Client: The target is alcohol dehydrogenase from an unclassified member of the Closterium peracerosum-strigosum-littorale complex.

Target sequence: MALRQILRSSPLPSPSTFSTPLRLLSTAHSLLASTPLAPGSVVVQSNADSPTGQALIQEAKQRGLKTINIIPDQAGSGETIERLKRLGGDVVVTESYCKTWFLPRVVSDLPKPALGVTATEGAAATAVAKLVAPGGTLVAYGGVKLSGKVVYGGAERRPVAWGDYLKGRKLALKSV

Starting minibinder: MAEKLARLSPRNRERALREFEEKARQLAAFMRFEAAHGHHHGHGHGISDEEFEAILEEEFDEIVLIYSIRDAQEAAQ

Predicted complex (target, then binder):
């Protein structure tokens, strides 16, 4: 079948055309390998609508894990939420929703996350870290180091260094 | 609660208490609003008294942590 070549619209296939899902699954595997996760464990992530975030949802579901998925506030977030739920996301919320008193109502039936994953700094990373159980693991990837200050956003203007915050929360920090 | 607050400096203990009281007021107001309007659109269960206390305890612990870090910073200067 010529579909492989036709899909490129060019004479030579790009190596990334058919390996992109494999790279995303490999990244998701590495993130989930950052800490031991028993079946039924919960993983929370920021930027869940990204290609890596969607791969994590799928891989976690195959492993019998639950996910809490945070997406940026942007136009069309309702459609994105429904799409990620269909993909297997157990909880999908916006960053703004994480600051509301509604958040406990959607996460209270799940165990506290053993693993948090963030591809950003700022308020999204803070929302992830606040949901991780004491003694849990926070993973930064995509070049993120969490070397600055914790950002709460909104009216909460008490910045503290990530290192001090993580120590107080008893969270291990890893990079992938 | 009282033991965790006692570890803060007097100034930051008072600040932590004020911040916690404001959060508790906000949650109580939210619960009254929810009781009056909250059986619609995906909010299918109420928050029990035990869940309410747990939410406040988590907020309290976060506030105390922040001010304990601030105390340590101020003592290092």
């Amino acid at each position: 079948m010529a579909l492989r070549q036709i899909l490129r619209s060019s004479p030579l296939p790009s190596p990334s055309t058919f390996s992109t899902p494999l790279r995303l699954l490999s990244t998701a595997h590495s993130l989930l390998a950052s800490t031991p996760l028993a079946p039924g464990s919960v993983v929370v992530q920021s930027n869940a609508d990204s290609p890596t975030g969607q791969a994590l949802i799928q891989e976690a579901k195959q492993r019998g894990l639950k996910t809490i998925n945070i997406i940026p506030d942007q136009a069309g977030s309702g459609e994105t939420i429904e799409r990620l739920k269909r993909l297997g996301g157990d909880v999908v919320v916006t960053e703004s929703y994480c600051k509301t008193w509604f958040l406990p109502r959607v996460v209270s039936d799940l165990p506290k996350p053993a693993l948090g994953v963030t591809a950003t700094e700022g308020a999204a990373a803070t929302a992830v870290a606040k949901l991780v159980a004491p003694g849990g693991t926070l993973v930064a990837y995509g070049g993120v180091k969490l070397s600055g200050k914790v950002v709460y956003g909104g009216a909460e203007r008490r910045p503290v260094a990530w290192g001090d915050y993580l120590k107080g929360r008893k969270l291990a920090l890893k990079s992938v | 609660m009282a033991e965790k607050l006692a570890r803060l400096s007097p100034r930051n203990r008072e600040r932590a208490l004020r911040e916690f009281e404001e959060k508790a007021r906000q949650l109580a107001a939210f619960m009254r609003f929810e009781a009056a309007h909250g059986h619609h659109h995906g909010h299918g269960h109420g928050i029990s008294d035990e869940e309410f206390e747990a939410i406040l305890e988590e907020e309290f612990d976060e506030i105390v942590l922040i001010y304990s870090i601030r105390d340590a910073q101020e003592a290092a200067q």

Consultant: All the structures and outcomes here are computed predictions about the binding interface, not measurements.

Client: What do the binder mutations I55F, E58R and I69F do together?

Consultant: I55 rests on the target's W101 and P104, E58 forms a salt bridge with its K112, and I69 lies against its V160 and D164. The mutant ranks far worse than the start and cannot be placed reliably. Arginine may repel K112, and the phenylalanines may be too bulky, but these effects cannot be separated.

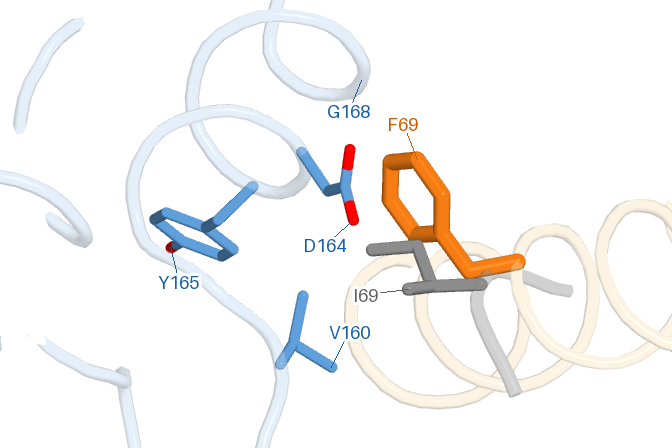
I69F beside target V160, D164, Y165 and G168, with the old side chain gray, the new one orange and target residues blue. Throughout, dashed lines are the polar contacts of just the one model drawn; only those that persist from model to model count as bonds in the text.

Client: What about F30N, E34L and E58R on the starting design?

Consultant: F30 packs against the target's W101 and F102, while E34 and E58 pair with its R105 and K112. Predicted binding is greatly reduced, and no dependable pose emerges. Giving up an aromatic contact along with those salt bridges probably removes too much support.

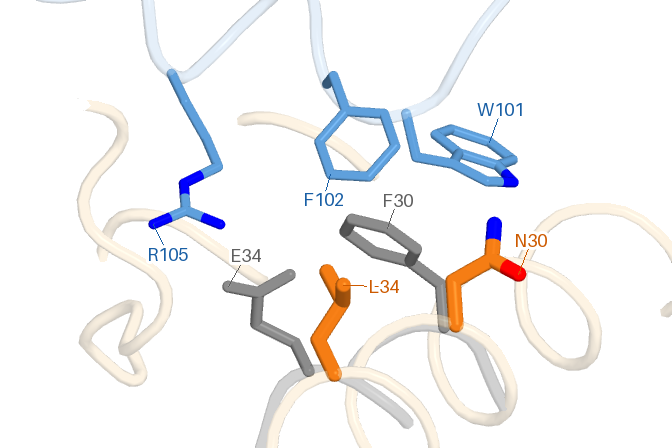
E34L and F30N, overlaid on the earlier design's pose, with target W101, F102 and R105.

Client: And R70K alone?

Consultant: R70, in the binder's third helix, sits near the target's R158, another positive charge. Predicted binding is essentially unchanged, so the starting design stays. The lysine leans on R158, while binder E62 stops packing against target Y152. The charge is conserved, which may explain the similar result.

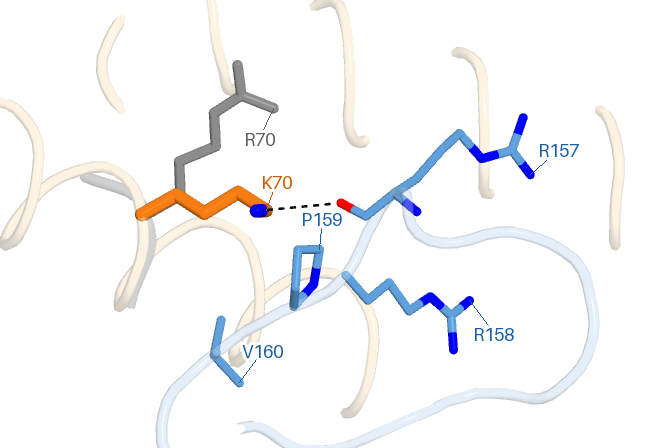
R70K with target R157, R158, P159 and V160.

Client: How does Q26E with I69T fare?

Consultant: Q26 lies on the target's W101, and I69 on its V160 and D164. This pair is expected to hurt, and the binder's position becomes uncertain. Threonine is smaller and more polar than isoleucine, so it may cover V160 poorly, though this mutant alone cannot assign the blame.

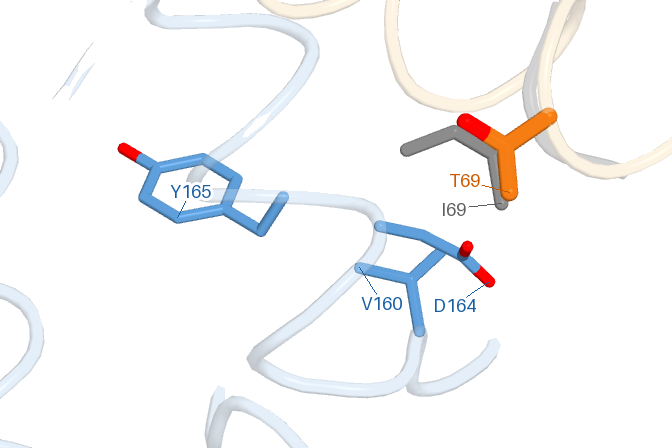
I69T near target V160, D164 and Y165.

Client: What if Q26E is made by itself?

Consultant: That changes only the second-helix glutamine touching target W101. It is predicted to improve binding, and this becomes the best design so far. Glutamate keeps the same packing, so the contacts don't explain the gain. The result does point to I69T as the harmful mutation in the previous pair.

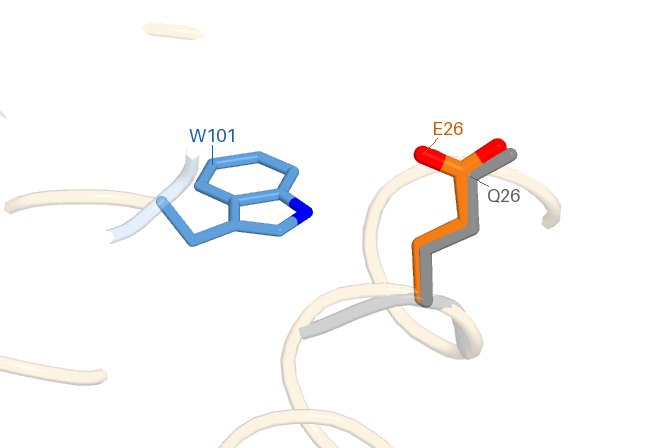
Q26E beside target W101.

Client: With E26 kept, what do E59W and I63Q do?

Consultant: E59 lies against the target's W101, and I63 has no consistent target contact. Together the mutations are predicted to destabilize the complex severely. The new tryptophan finds no steady partner, and the glutamine only grazes target R158. Lost packing at W101 could be responsible, as could losing an isoleucine that may support the binder's own fold.

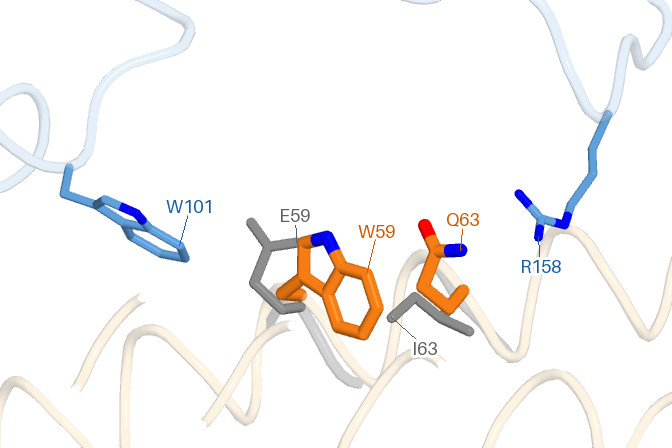
E59W and I63Q with target W101 and R158.

Client: How about F52W, R70K and Q73E?

Consultant: F52 has no lasting contact with the target, while R70 just brushes its V160 and Q73 its D164. The mutant ranks far better, and all three mutations are carried forward.

W52 packs against target W101 and P104, as binder I55 and E59 give up their packing on W101. K70 touches target V160 and hydrogen-bonds to the P159 backbone, while E73 sits near the like-charged D164. In the binder's loop, H45 gains a hydrogen bond to target D109, and I47 reaches P104. The larger ring at 52 plausibly fills a hydrophobic patch, but no mutation can take sole credit here.

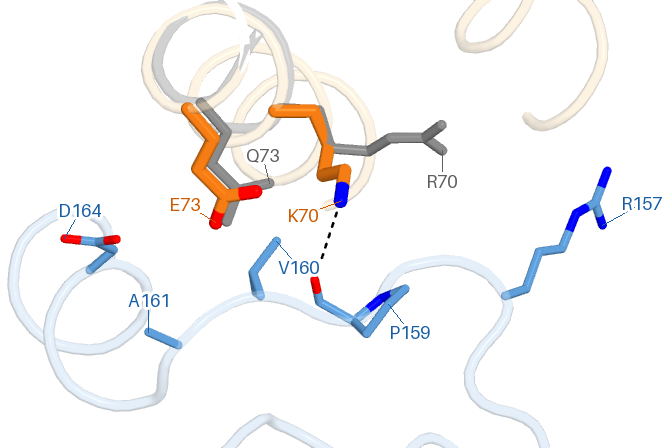
R70K and Q73E with target R157, P159, V160, A161 and D164.

Client: What does F33M do to that design?

Consultant: F33 makes no steady contact with the target. The mutant ranks about the same and is not kept. Methionine only skims target F102, and binder E62 regains its packing on target Y152. Exchanging hydrophobic side chains at the edge of the interface seems to matter little here.

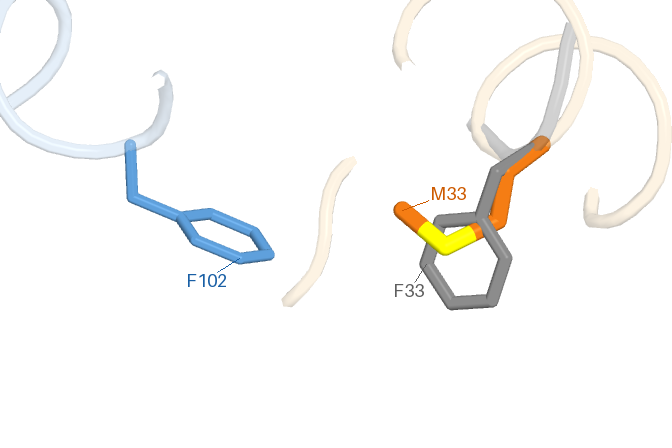
F33M next to target F102.

Client: And E19A with I69V?

Consultant: In the best design so far, E19 touches the target's R157 and forms a salt bridge with its R158, and I69 still meets its V160 and D164. These mutations are expected to hurt badly, leaving no trustworthy pose. Alanine cannot pair with arginine, and valine offers less hydrophobic surface than isoleucine. Either loss might be decisive.

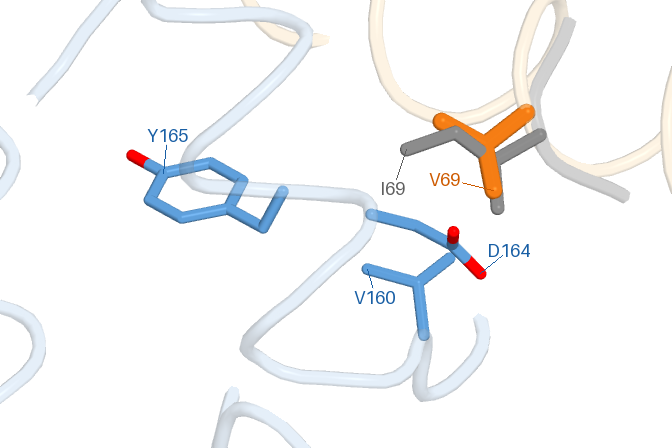
I69V with target V160, D164 and Y165.

Client: What happens with E58N, E59D and L65F?

Consultant: E58 pairs with target K112, E59 lightly touches target W101 and K130, and L65 nestles against target Y165, G168 and R169. Predicted binding is sharply reduced, and the placement is too uncertain to read contacts from. Asparagine removes the charge facing K112, aspartate shortens the reach at 59, and a rigid ring may not fit where leucine does.

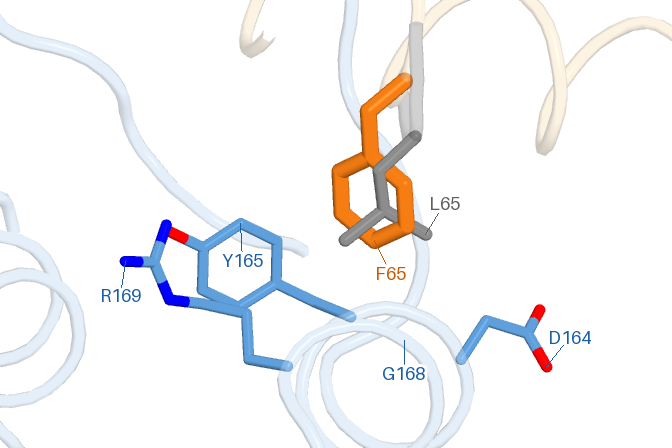
L65F among target D164, Y165, G168 and R169.

Client: What about W52Y alone?

Consultant: W52 covers the target's W101 and P104. The mutation is predicted to impair binding. Tyrosine holds no steady target contact, binder I55 and E59 return to W101, and the loop loses H45's hydrogen bond to target D109 and I47's packing on P104. Since phenylalanine also fails to engage here, tryptophan's larger double ring appears necessary to reach this patch, and it may help seat the loop.

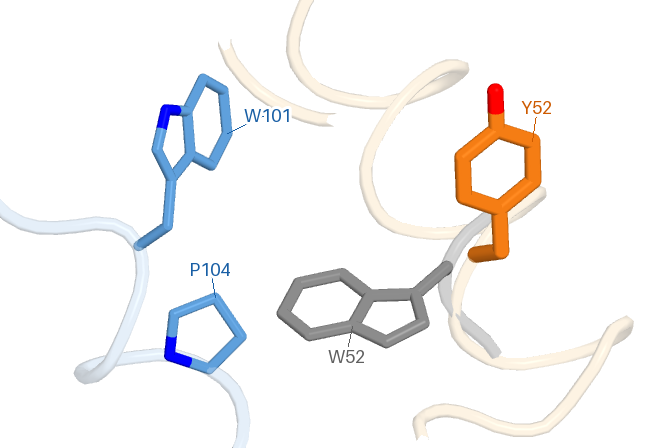
W52Y beside target W101 and P104.

Client: How do the loop mutations H45R and G46P fare?

Consultant: H45 binds the target's R105 through backbone hydrogen bonds and also hydrogen-bonds to its D109, while G46 hardly meets R105. The pair is predicted to stabilize the complex, giving a new best design so far.

R45 keeps the backbone bonds and forms a salt bridge with D109, and binder H39 and H43 gain backbone hydrogen bonds to R105. Proline still only grazes R105, but it may stiffen the loop in a useful shape. The charge pair, the stiffening or both could account for the gain.

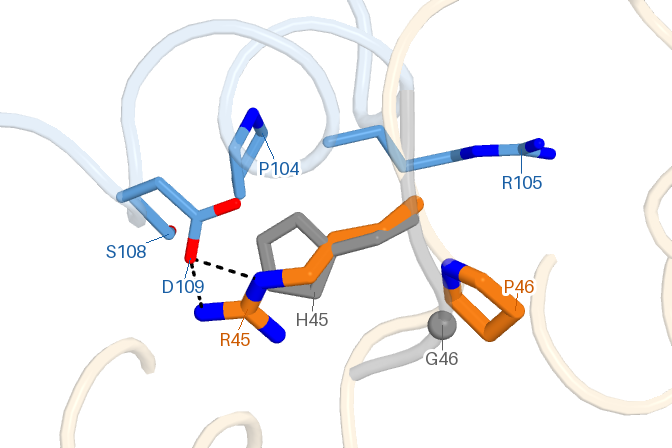
H45R and G46P with target P104, R105, S108 and D109.

Client: From there, what do E19Y, H41S and E58W do?

Consultant: In this design E19 only brushes target R157, H41 does the same to target R105, and E58 pairs with target K112. The mutant ranks far worse. Y19 packs against R157, S41 skims target F102, and W58 lies on target K130. Binder H43 picks up target Y97 and F102, but the loop loses some backbone bonds to R105, and E26 leaves target W101. The added packing probably cannot repay these losses and the missing salt bridge.

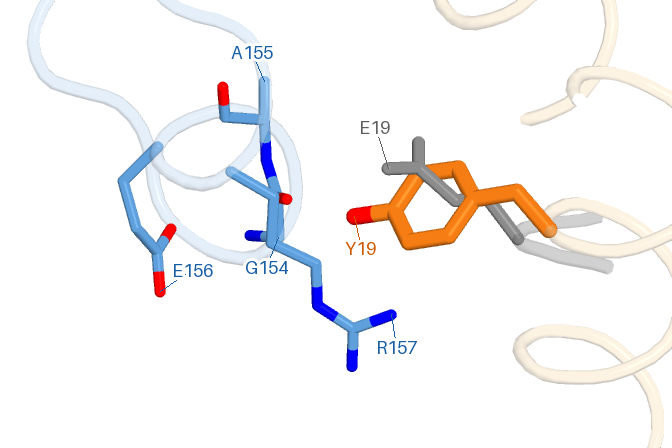
E19Y near target G154, A155, E156 and R157.

Client: And F30H with L65A?

Consultant: F30 sits on the target's W101 and F102, and L65 on its Y165, G168 and R169. Predicted binding is reduced. Histidine keeps both aromatic neighbors and adds a hydrogen bond to the W101 backbone, whereas alanine reaches only G168. Binder I69 also loses target V160, although E62 gains a salt bridge with target K130. The thinner packing around position 65 looks the likelier cause, but neither mutation is tested alone.

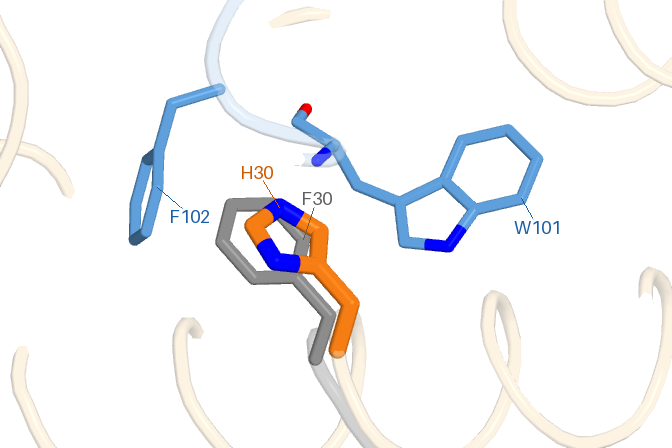
F30H against target W101 and F102.

Client: What if F30H comes with H41F and E62P instead?

Consultant: Besides F30's aromatic contacts and H41's light touch on target R105, this involves E62, which hydrogen-bonds to the target's Y152 and Y165. The combination is predicted to impair binding greatly, with no reliable bound arrangement. Proline cannot make those hydrogen bonds and tends to break helices, so it is a natural suspect in the middle of the third helix. The other mutations may contribute too.

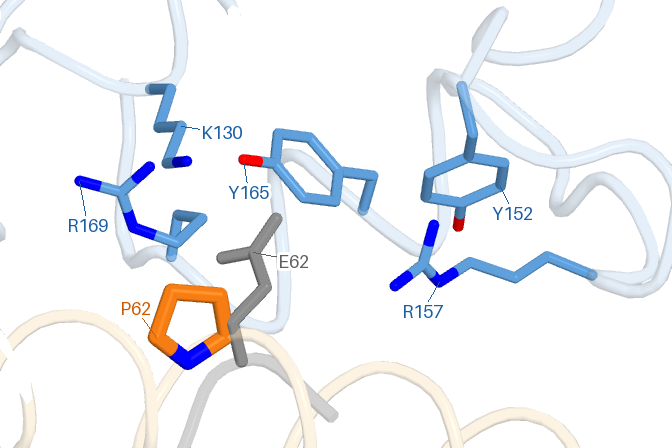
E62P with target K130, Y152, R157, Y165 and R169.

Client: How about I47F and K70E?

Consultant: I47 rests on the target's P104 and R105, and K70 now lies against its R158. Predicted binding is about the same, so neither is adopted. F47 extends to target S108, and E70 forms a salt bridge with R158. However, the loop loses some backbone bonds to R105, along with R45's packing on target D109. The gains and losses may simply cancel.

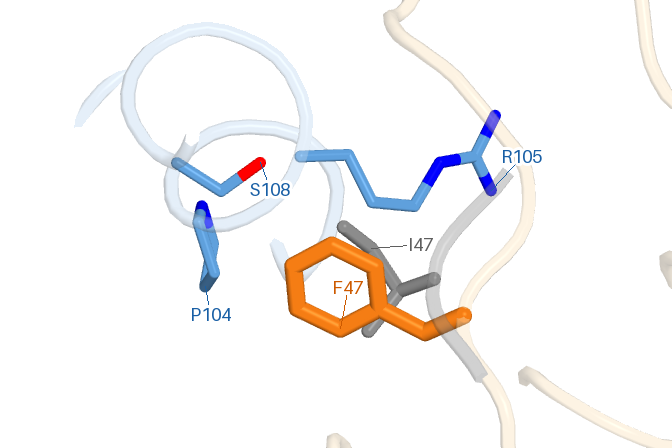
I47F beside target P104, R105 and S108.

Client: What do R45D and I66Y do?

Consultant: R45 pairs with target D109 and holds target R105 through its backbone, while I66 fits against target Y152, V160 and Y165. This mutant is expected to hurt a great deal. The binder shifts: D45 retains a backbone bond to R105 but loses D109, and Y66 trades Y165 for target R158. Binder E34's salt bridge with R105 and E26's contact with target W101 also go. Aspartate probably repels D109, and tyrosine's bulk may help displace the helix.

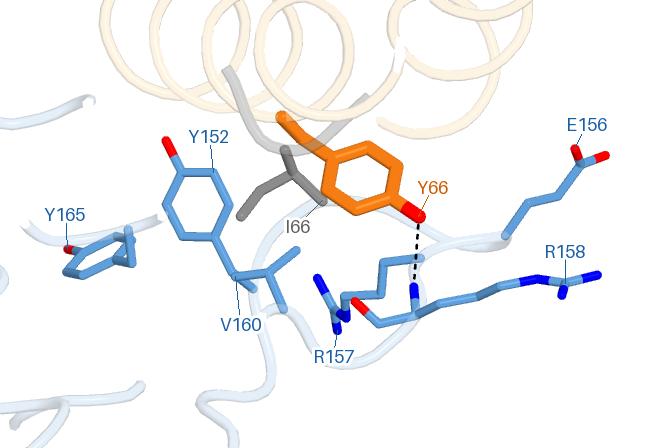
I66Y among target Y152, E156, R157, R158, V160 and Y165.

Client: Which design is best overall?

Consultant: The one carrying Q26E, H45R, G46P, F52W, R70K and Q73E. It ranks far better than the start, and its interface is predicted with confidence.

Final sequence: MAEKLARLSPRNRERALREFEEKARELAAFMRFEAAHGHHHGHGRPISDEEWEAILEEEFDEIVLIYSIKDAEEAAQ

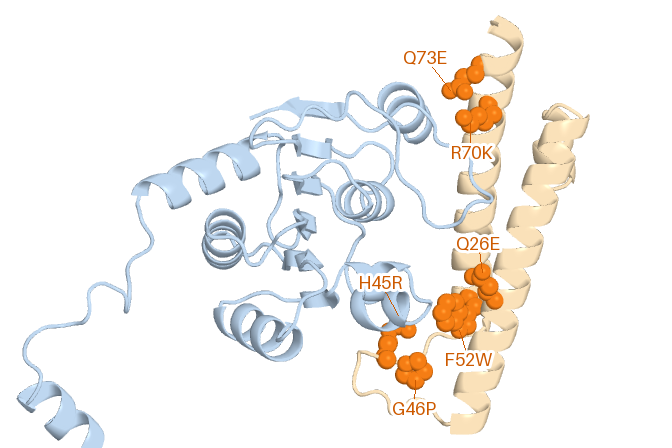
The whole final complex, with the target pale blue, the binder pale orange and side chains that differ from the start as orange spheres.

Client: So what does this target want from a binder?

Consultant: The predictions favor covering two largely hydrophobic patches. The target's W101, F102 and P104 take binder L27, F30, I47, W52 and I55, with E26 alongside. Tryptophan at 52 and glutamate at 26 have the most direct support, from single mutations. The patch around target V160 and Y165 appears to suit medium-sized aliphatic side chains: leucine at 65 and isoleucine at 66 and 69.

Around these patches, the favored design pairs binder E34, E58, E59 and R45 with target R105, K112, K130 and D109, respectively. Binder E62 hydrogen-bonds to target Y152 and Y165, and the loop containing P46 offers its backbone to R105. Binder positions 33 and 70 seem tolerant of change.

The predictions argue against shrinking or enlarging the side chains at 65 and 69, adding bulk at 66, removing the negative charge at 58, or putting an acid at 45 or a proline at 62. Most of those warnings come from combined mutations, so they are less certain for any one position.